Client: The target is a DUF4926 domain-containing protein, possibly just one domain of it: MDIKELDTVVLECDIAESGLAKGDIGAVVQLYSRDAVEVEFVTASGRTQALVTLKPTQIRALGPRDMPAVRQVSVA

The starting design is an 82-residue minibinder: SRFRDPSFQEKVRAIAEDVARDDAELARELERGTDAAFGSEDVPEISGFVAALVVYAMLYLLSDSPEERERWRQALLDLARQ

Where do they meet?

Consultant: The site is a patch of target strands, including Leu6, Thr8, Ile25 to Ala27, Val29, Glu40 and Val42, bordered by loops carrying Glu5, Ala44 to Gly46, Leu62, Pro64 and Pro68. The binder lays helix 3 across it, while its opening loop and helix 1 cover the area around target Glu5, Leu6 and Val29. These structures, and the effect of every swap on binding, are computed rather than measured.

Client: What does V54A+E68A do?

Consultant: Computed binding goes down. Binder Val54, in helix 3, rests against target Leu6 and Ala27. Alanine keeps the backbone hydrogen bond to target Thr8 but gives up that packing. Binder position 68, in helix 4, has no lasting contact either way, so the lost packing is the likelier cause, though the swaps aren't separated.

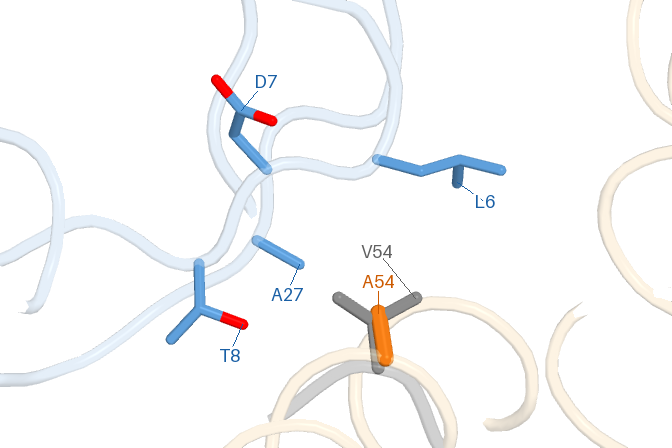
V54A beside target Leu6, Thr8 and Ala27, with the old side chain gray, the new one orange and target residues blue. Dashes in these pictures mark polar contacts in a single prediction; the text follows the consensus of the predictions, so the two can differ.

Client: And V54Y?

Consultant: Predicted binding drops sharply, and the candidate has no reliable placement on the target. Valine sits close to the target strands, so a tyrosine ring probably needs more room than there is.

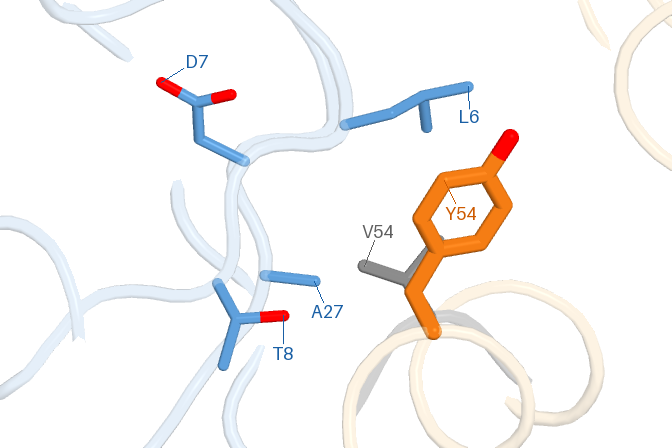
V54Y with target Leu6, Asp7, Thr8 and Ala27.

Client: How does F8L+A51Y fare?

Consultant: Computed binding goes far down. Binder Phe8, in helix 1, ordinarily covers target Glu5 and Leu6, and binder Ala51, in helix 3, lies against target Glu40. The candidate's position is too uncertain to assign new contacts. Crowding by tyrosine is plausible, but losing the phenylalanine ring may also matter.

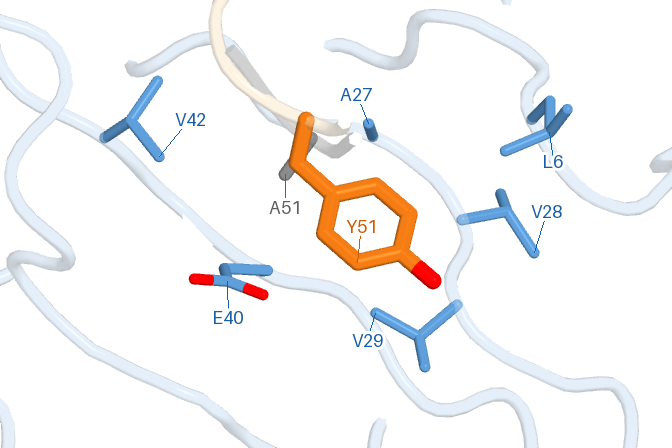
A51Y among target Leu6, Ala27, Val29, Glu40 and Val42.

Client: What about K11R+V55T?

Consultant: Computed binding goes up, and this becomes the working design. In helix 1, binder Arg11 keeps lysine's salt bridge to target Glu5 and adds packing against target Leu6. In helix 3, Val55 sat against target Ile25, Gly26 and Ala27, whereas the similarly sized but more polar threonine only grazes that area. Binder Val12 also gains contact with target Leu6, and binder Tyr56 with target Val42. The added packing may explain the gain, but neither swap can be credited alone.

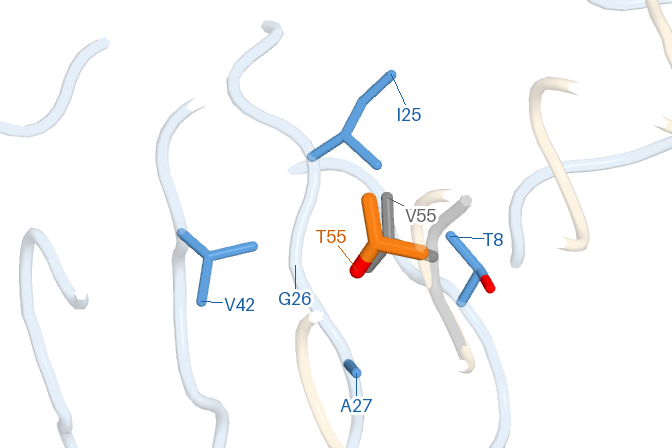
V55T with target Thr8, Ile25, Gly26, Ala27 and Val42.

Client: On that design, what does V54Y+Y56F give?

Consultant: A large fall in predicted binding, with no trustworthy bound arrangement. In the working design, binder Tyr56 in helix 3 hydrogen-bonds to the backbone of target Thr43, Ala44 and Gly46, and phenylalanine lacks its hydroxyl. But V54Y was already very damaging alone, so this says little about Y56F.

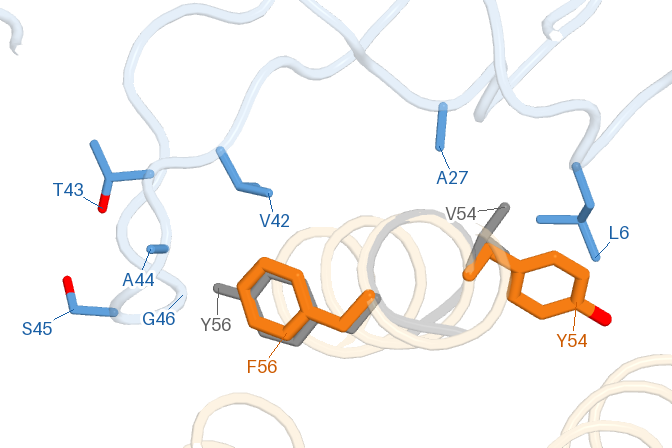
V54Y+Y56F with target Leu6, Ala27 and Val42 through Gly46.

Client: And F8V+T55Y?

Consultant: Modelled binding goes down steeply, and the binder can't be placed with confidence. Valine offers less surface than binder Phe8 for covering target Leu6, while tyrosine puts a large ring where binder Thr55 skims the strand around target Gly26. Either could be responsible.

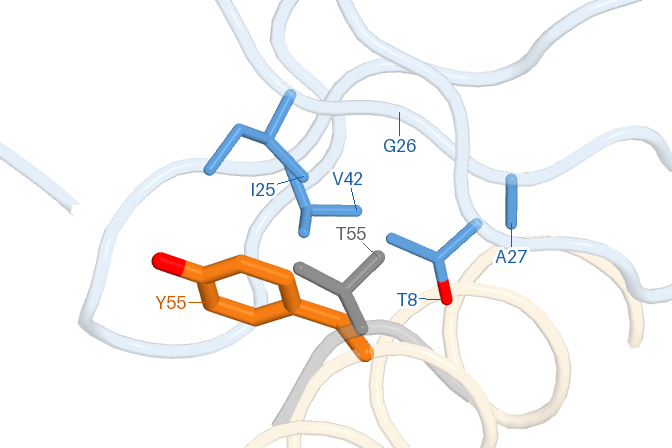
T55Y with target Thr8, Ile25, Gly26, Ala27 and Val42.

Client: What does V54Y do by itself in the working design?

Consultant: It sends computed binding far down, as it did in the starting design. Valine's fit against target Leu6 and Ala27 again gives way to an uncertain placement, suggesting that K11R+V55T has opened no room for a ring.

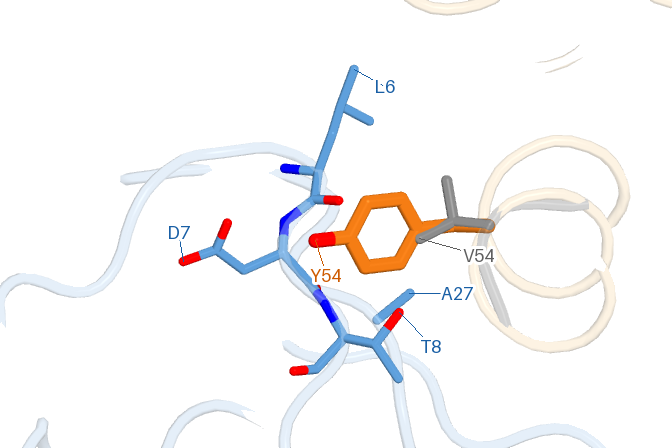
V54Y laid onto the earlier design's pose, with target Leu6, Asp7, Thr8 and Ala27.

Client: How about L62N?

Consultant: Predicted binding goes down. The binder's Leu62, in helix 3, nestles against the target's own Leu62 and Pro64. Asparagine holds no steady contact there, and binder Arg2 also loses packing against target Glu5. A small polar amide is probably a poor partner for that nonpolar loop surface.

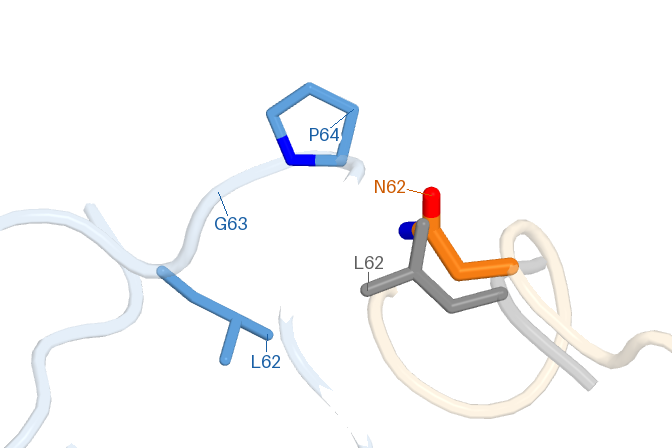
Binder swap L62N beside target Leu62, Gly63 and Pro64.

Client: What happens with F8N+G48E?

Consultant: Computed binding declines. In helix 3, Gly48 hardly reaches the target, whereas glutamate touches target Gly46, forms a salt bridge with Arg47 and hydrogen-bonds to Thr48. However, binder Asn8 leaves target Leu6 and only brushes Glu5. Binder Arg2 trades packing against target Glu5 for a hydrogen bond to the Val29 backbone, and binder Tyr56 loses target Val42. The lost packing may outweigh the new polar contacts, though G48E's own effect is unknown.

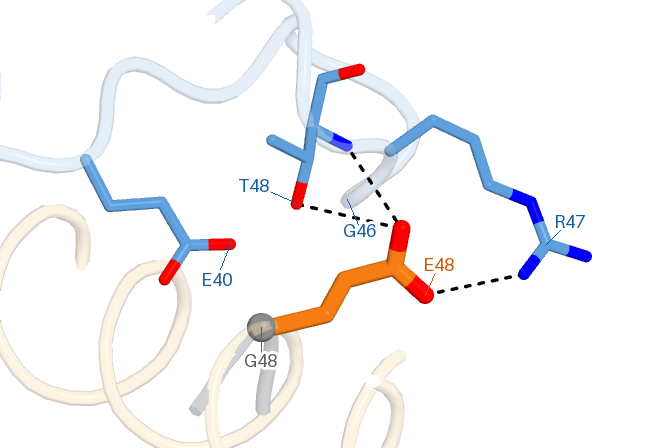
G48E with target Glu40, Gly46, Arg47 and Thr48.

Client: And L59S?

Consultant: That lowers modelled binding. Serine at this helix 3 position still touches target Pro68, as leucine did, but binder Leu62 loses contact with target Pro64. The larger nonpolar side chain may help seat this end of the helix against the loop.

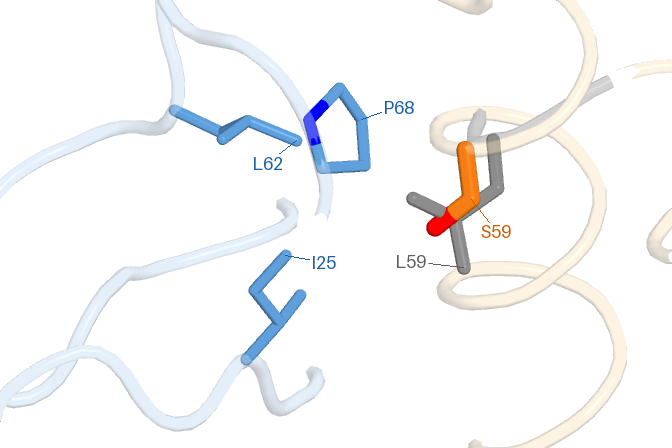
L59S with target Ile25, Leu62 and Pro68.

Client: What does F3R do?

Consultant: Computed binding goes down a long way. In the binder's opening loop, arginine retains phenylalanine's contact with target Val29 and adds a hydrogen bond to target Gln30 and a salt bridge to target Glu38. Neighbouring binder Arg2 loses packing against target Glu5. These contacts don't explain so large a drop; perhaps an aromatic ring suits Val29 better than a flexible, charged chain.

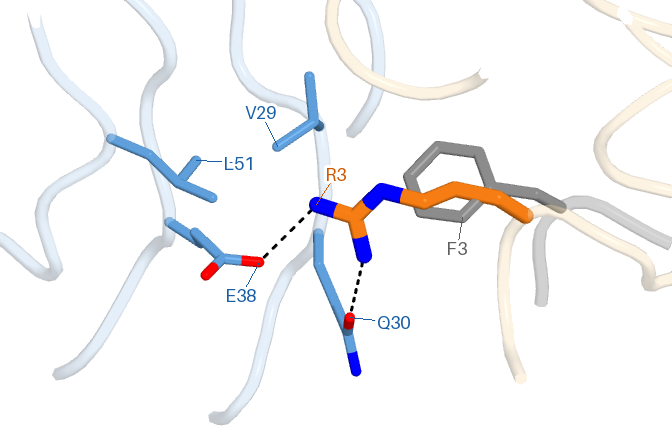
F3R with target Val29, Gln30, Glu38 and Leu51.

Client: How does M58K come out?

Consultant: Predicted binding rises, so the swap joins K11R+V55T in the working design. Methionine in helix 3 touched target Thr8 and Leu62, and lysine keeps only Thr8, so the contacts don't account for the gain. Possibly lysine's hydrocarbon stem supplies enough packing while its charged tip suits the surrounding water.

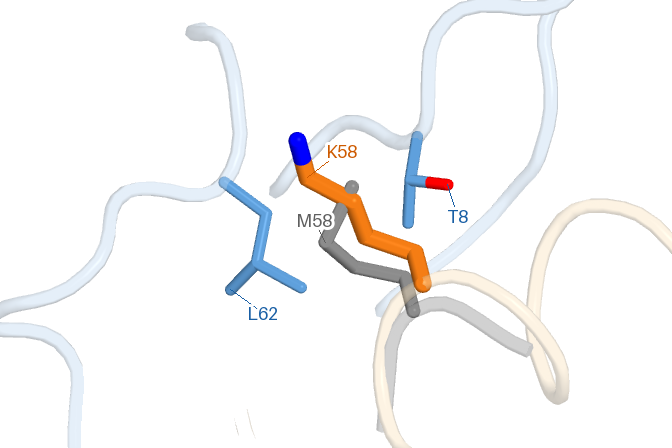
M58K beside target Thr8 and Leu62.

Client: What about E41D+A52G?

Consultant: Computed binding stays about level, and neither swap is kept. Binder position 41, in a loop, makes no persistent target contact with either acid. Position 52, in helix 3, just brushes target Val42 as alanine or glycine. Binder Tyr56 picks up packing against target Gly46, to no evident benefit.

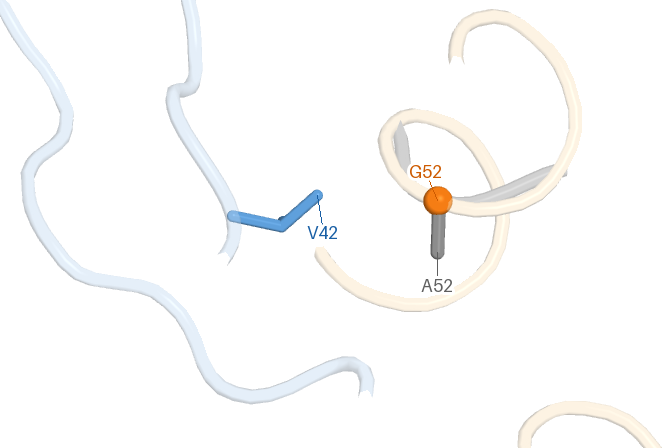
A52G beside target Val42.

Client: And V54I?

Consultant: Modelled binding goes down. Isoleucine preserves valine's contacts with target Leu6 and Ala27 and the backbone hydrogen bond to Thr8, and adds packing against Thr8. Since alanine and tyrosine also appear in poorer candidates, I infer a space that fits valine closely, where even an extra carbon is awkward.

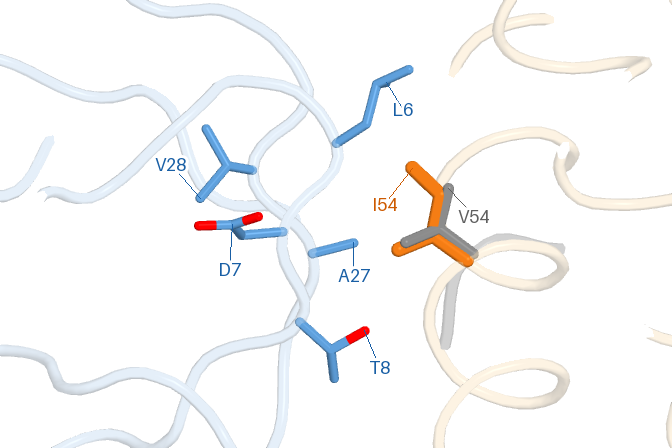
V54I with target Leu6, Asp7, Thr8, Ala27 and Val28.

Client: What does Y56F do alone?

Consultant: Computed binding goes up, and the working design takes on Phe56. The hydrogen bonds to the backbone of target Thr43, Ala44 and Gly46 disappear, while the ring lies against Ala44 and Gly46. A hydroxyl must shed water to enter an interface, and its bonds here may not have repaid that cost. This also points to V54Y as the trouble in V54Y+Y56F.

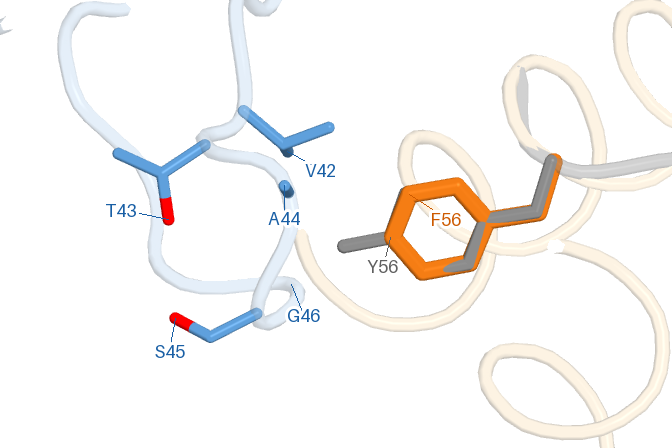
Y56F beside target Val42 through Gly46.

Client: And F56V from there?

Consultant: Predicted binding falls heavily. Valine makes no sustained contact where phenylalanine met target Ala44 and Gly46. It is probably too short to reach a loop that both aromatic residues can touch.

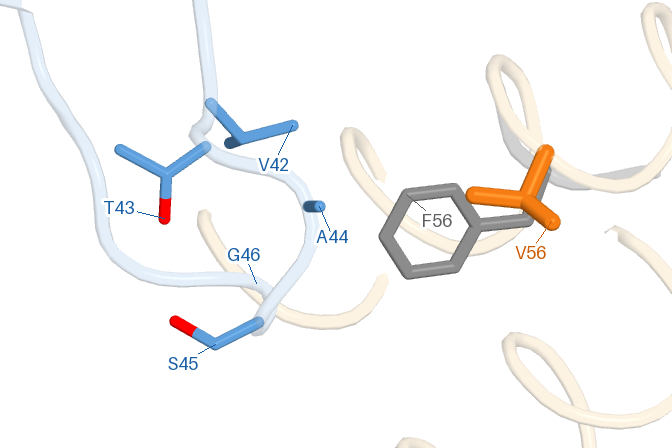
F56V beside target Val42 through Gly46.

Client: What does A52S change?

Consultant: Computed binding is essentially unchanged, so the working design keeps Ala52. Alanine lightly touches target Val42 and Gly46, while serine hydrogen-bonds to the Gly46 backbone. That bond may only offset the cost of taking the hydroxyl out of water.

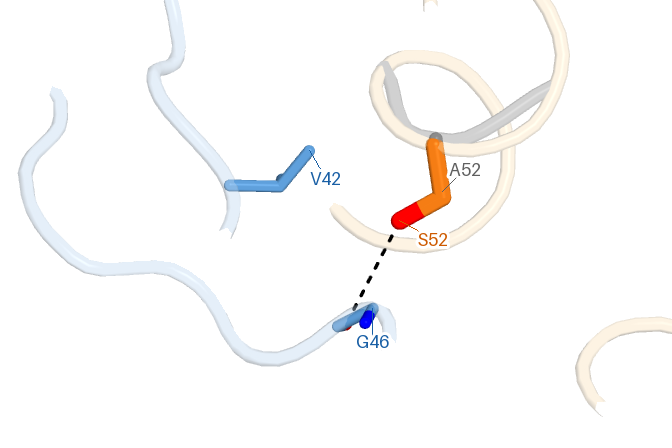
A52S with target Val42 and Gly46.

Client: Which design is best overall?

Consultant: The one carrying K11R+V55T+Y56F+M58K. Its predicted binding is far above the starting design's, and its interface is modelled with confidence.

Its sequence is: SRFRDPSFQERVRAIAEDVARDDAELARELERGTDAAFGSEDVPEISGFVAALVTFAKLYLLSDSPEERERWRQALLDLARQ

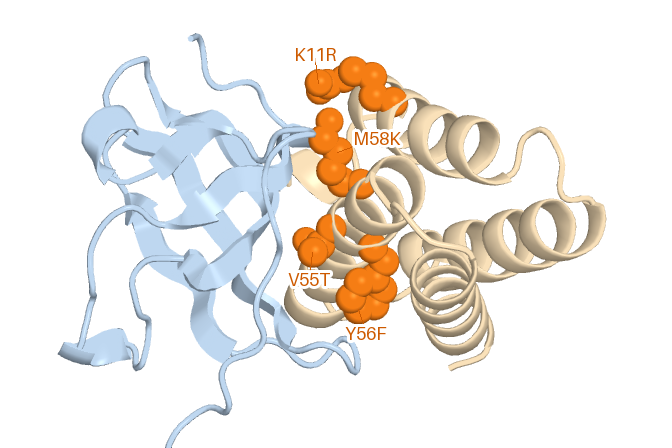
The final complex, with the target pale blue, the binder pale orange and the side chains changed by K11R+V55T+Y56F+M58K as orange spheres.

Client: So what does this target want from a binder?

Consultant: The predictions favor compact side chains where helix 3 crosses the target strands: Ala51 against target Glu40, Thr55 against target Val42 and especially Val54 against target Leu6 and Ala27. Toward the loops they favor larger nonpolar residues, with Phe56 on target Ala44 and Gly46, and leucines at 59 and 62 on target Pro68, Leu62 and Pro64. Beside target Thr8, lysine at binder position 58 is preferred to methionine.

Elsewhere, the best model covers target Leu6 with binder Phe8, Arg11, Val12 and Ile15, and target Val29 with binder Phe3. Binder Arg2 and Arg11 form salt bridges with target Glu5, and binder Ser47 hydrogen-bonds to target Glu40. Arg11 and Thr55 are supported only as a pair.

The predictions argue against resizing Val54, removing the rings at 3 or 56, or putting small polar residues at 59 or 62. Tyrosine at 51 or 55 and replacements for Phe8 also look risky, though that evidence comes from combined swaps. Extra hydrogen bonds and salt bridges are no guarantee of higher computed binding here, where a close fit appears to matter more.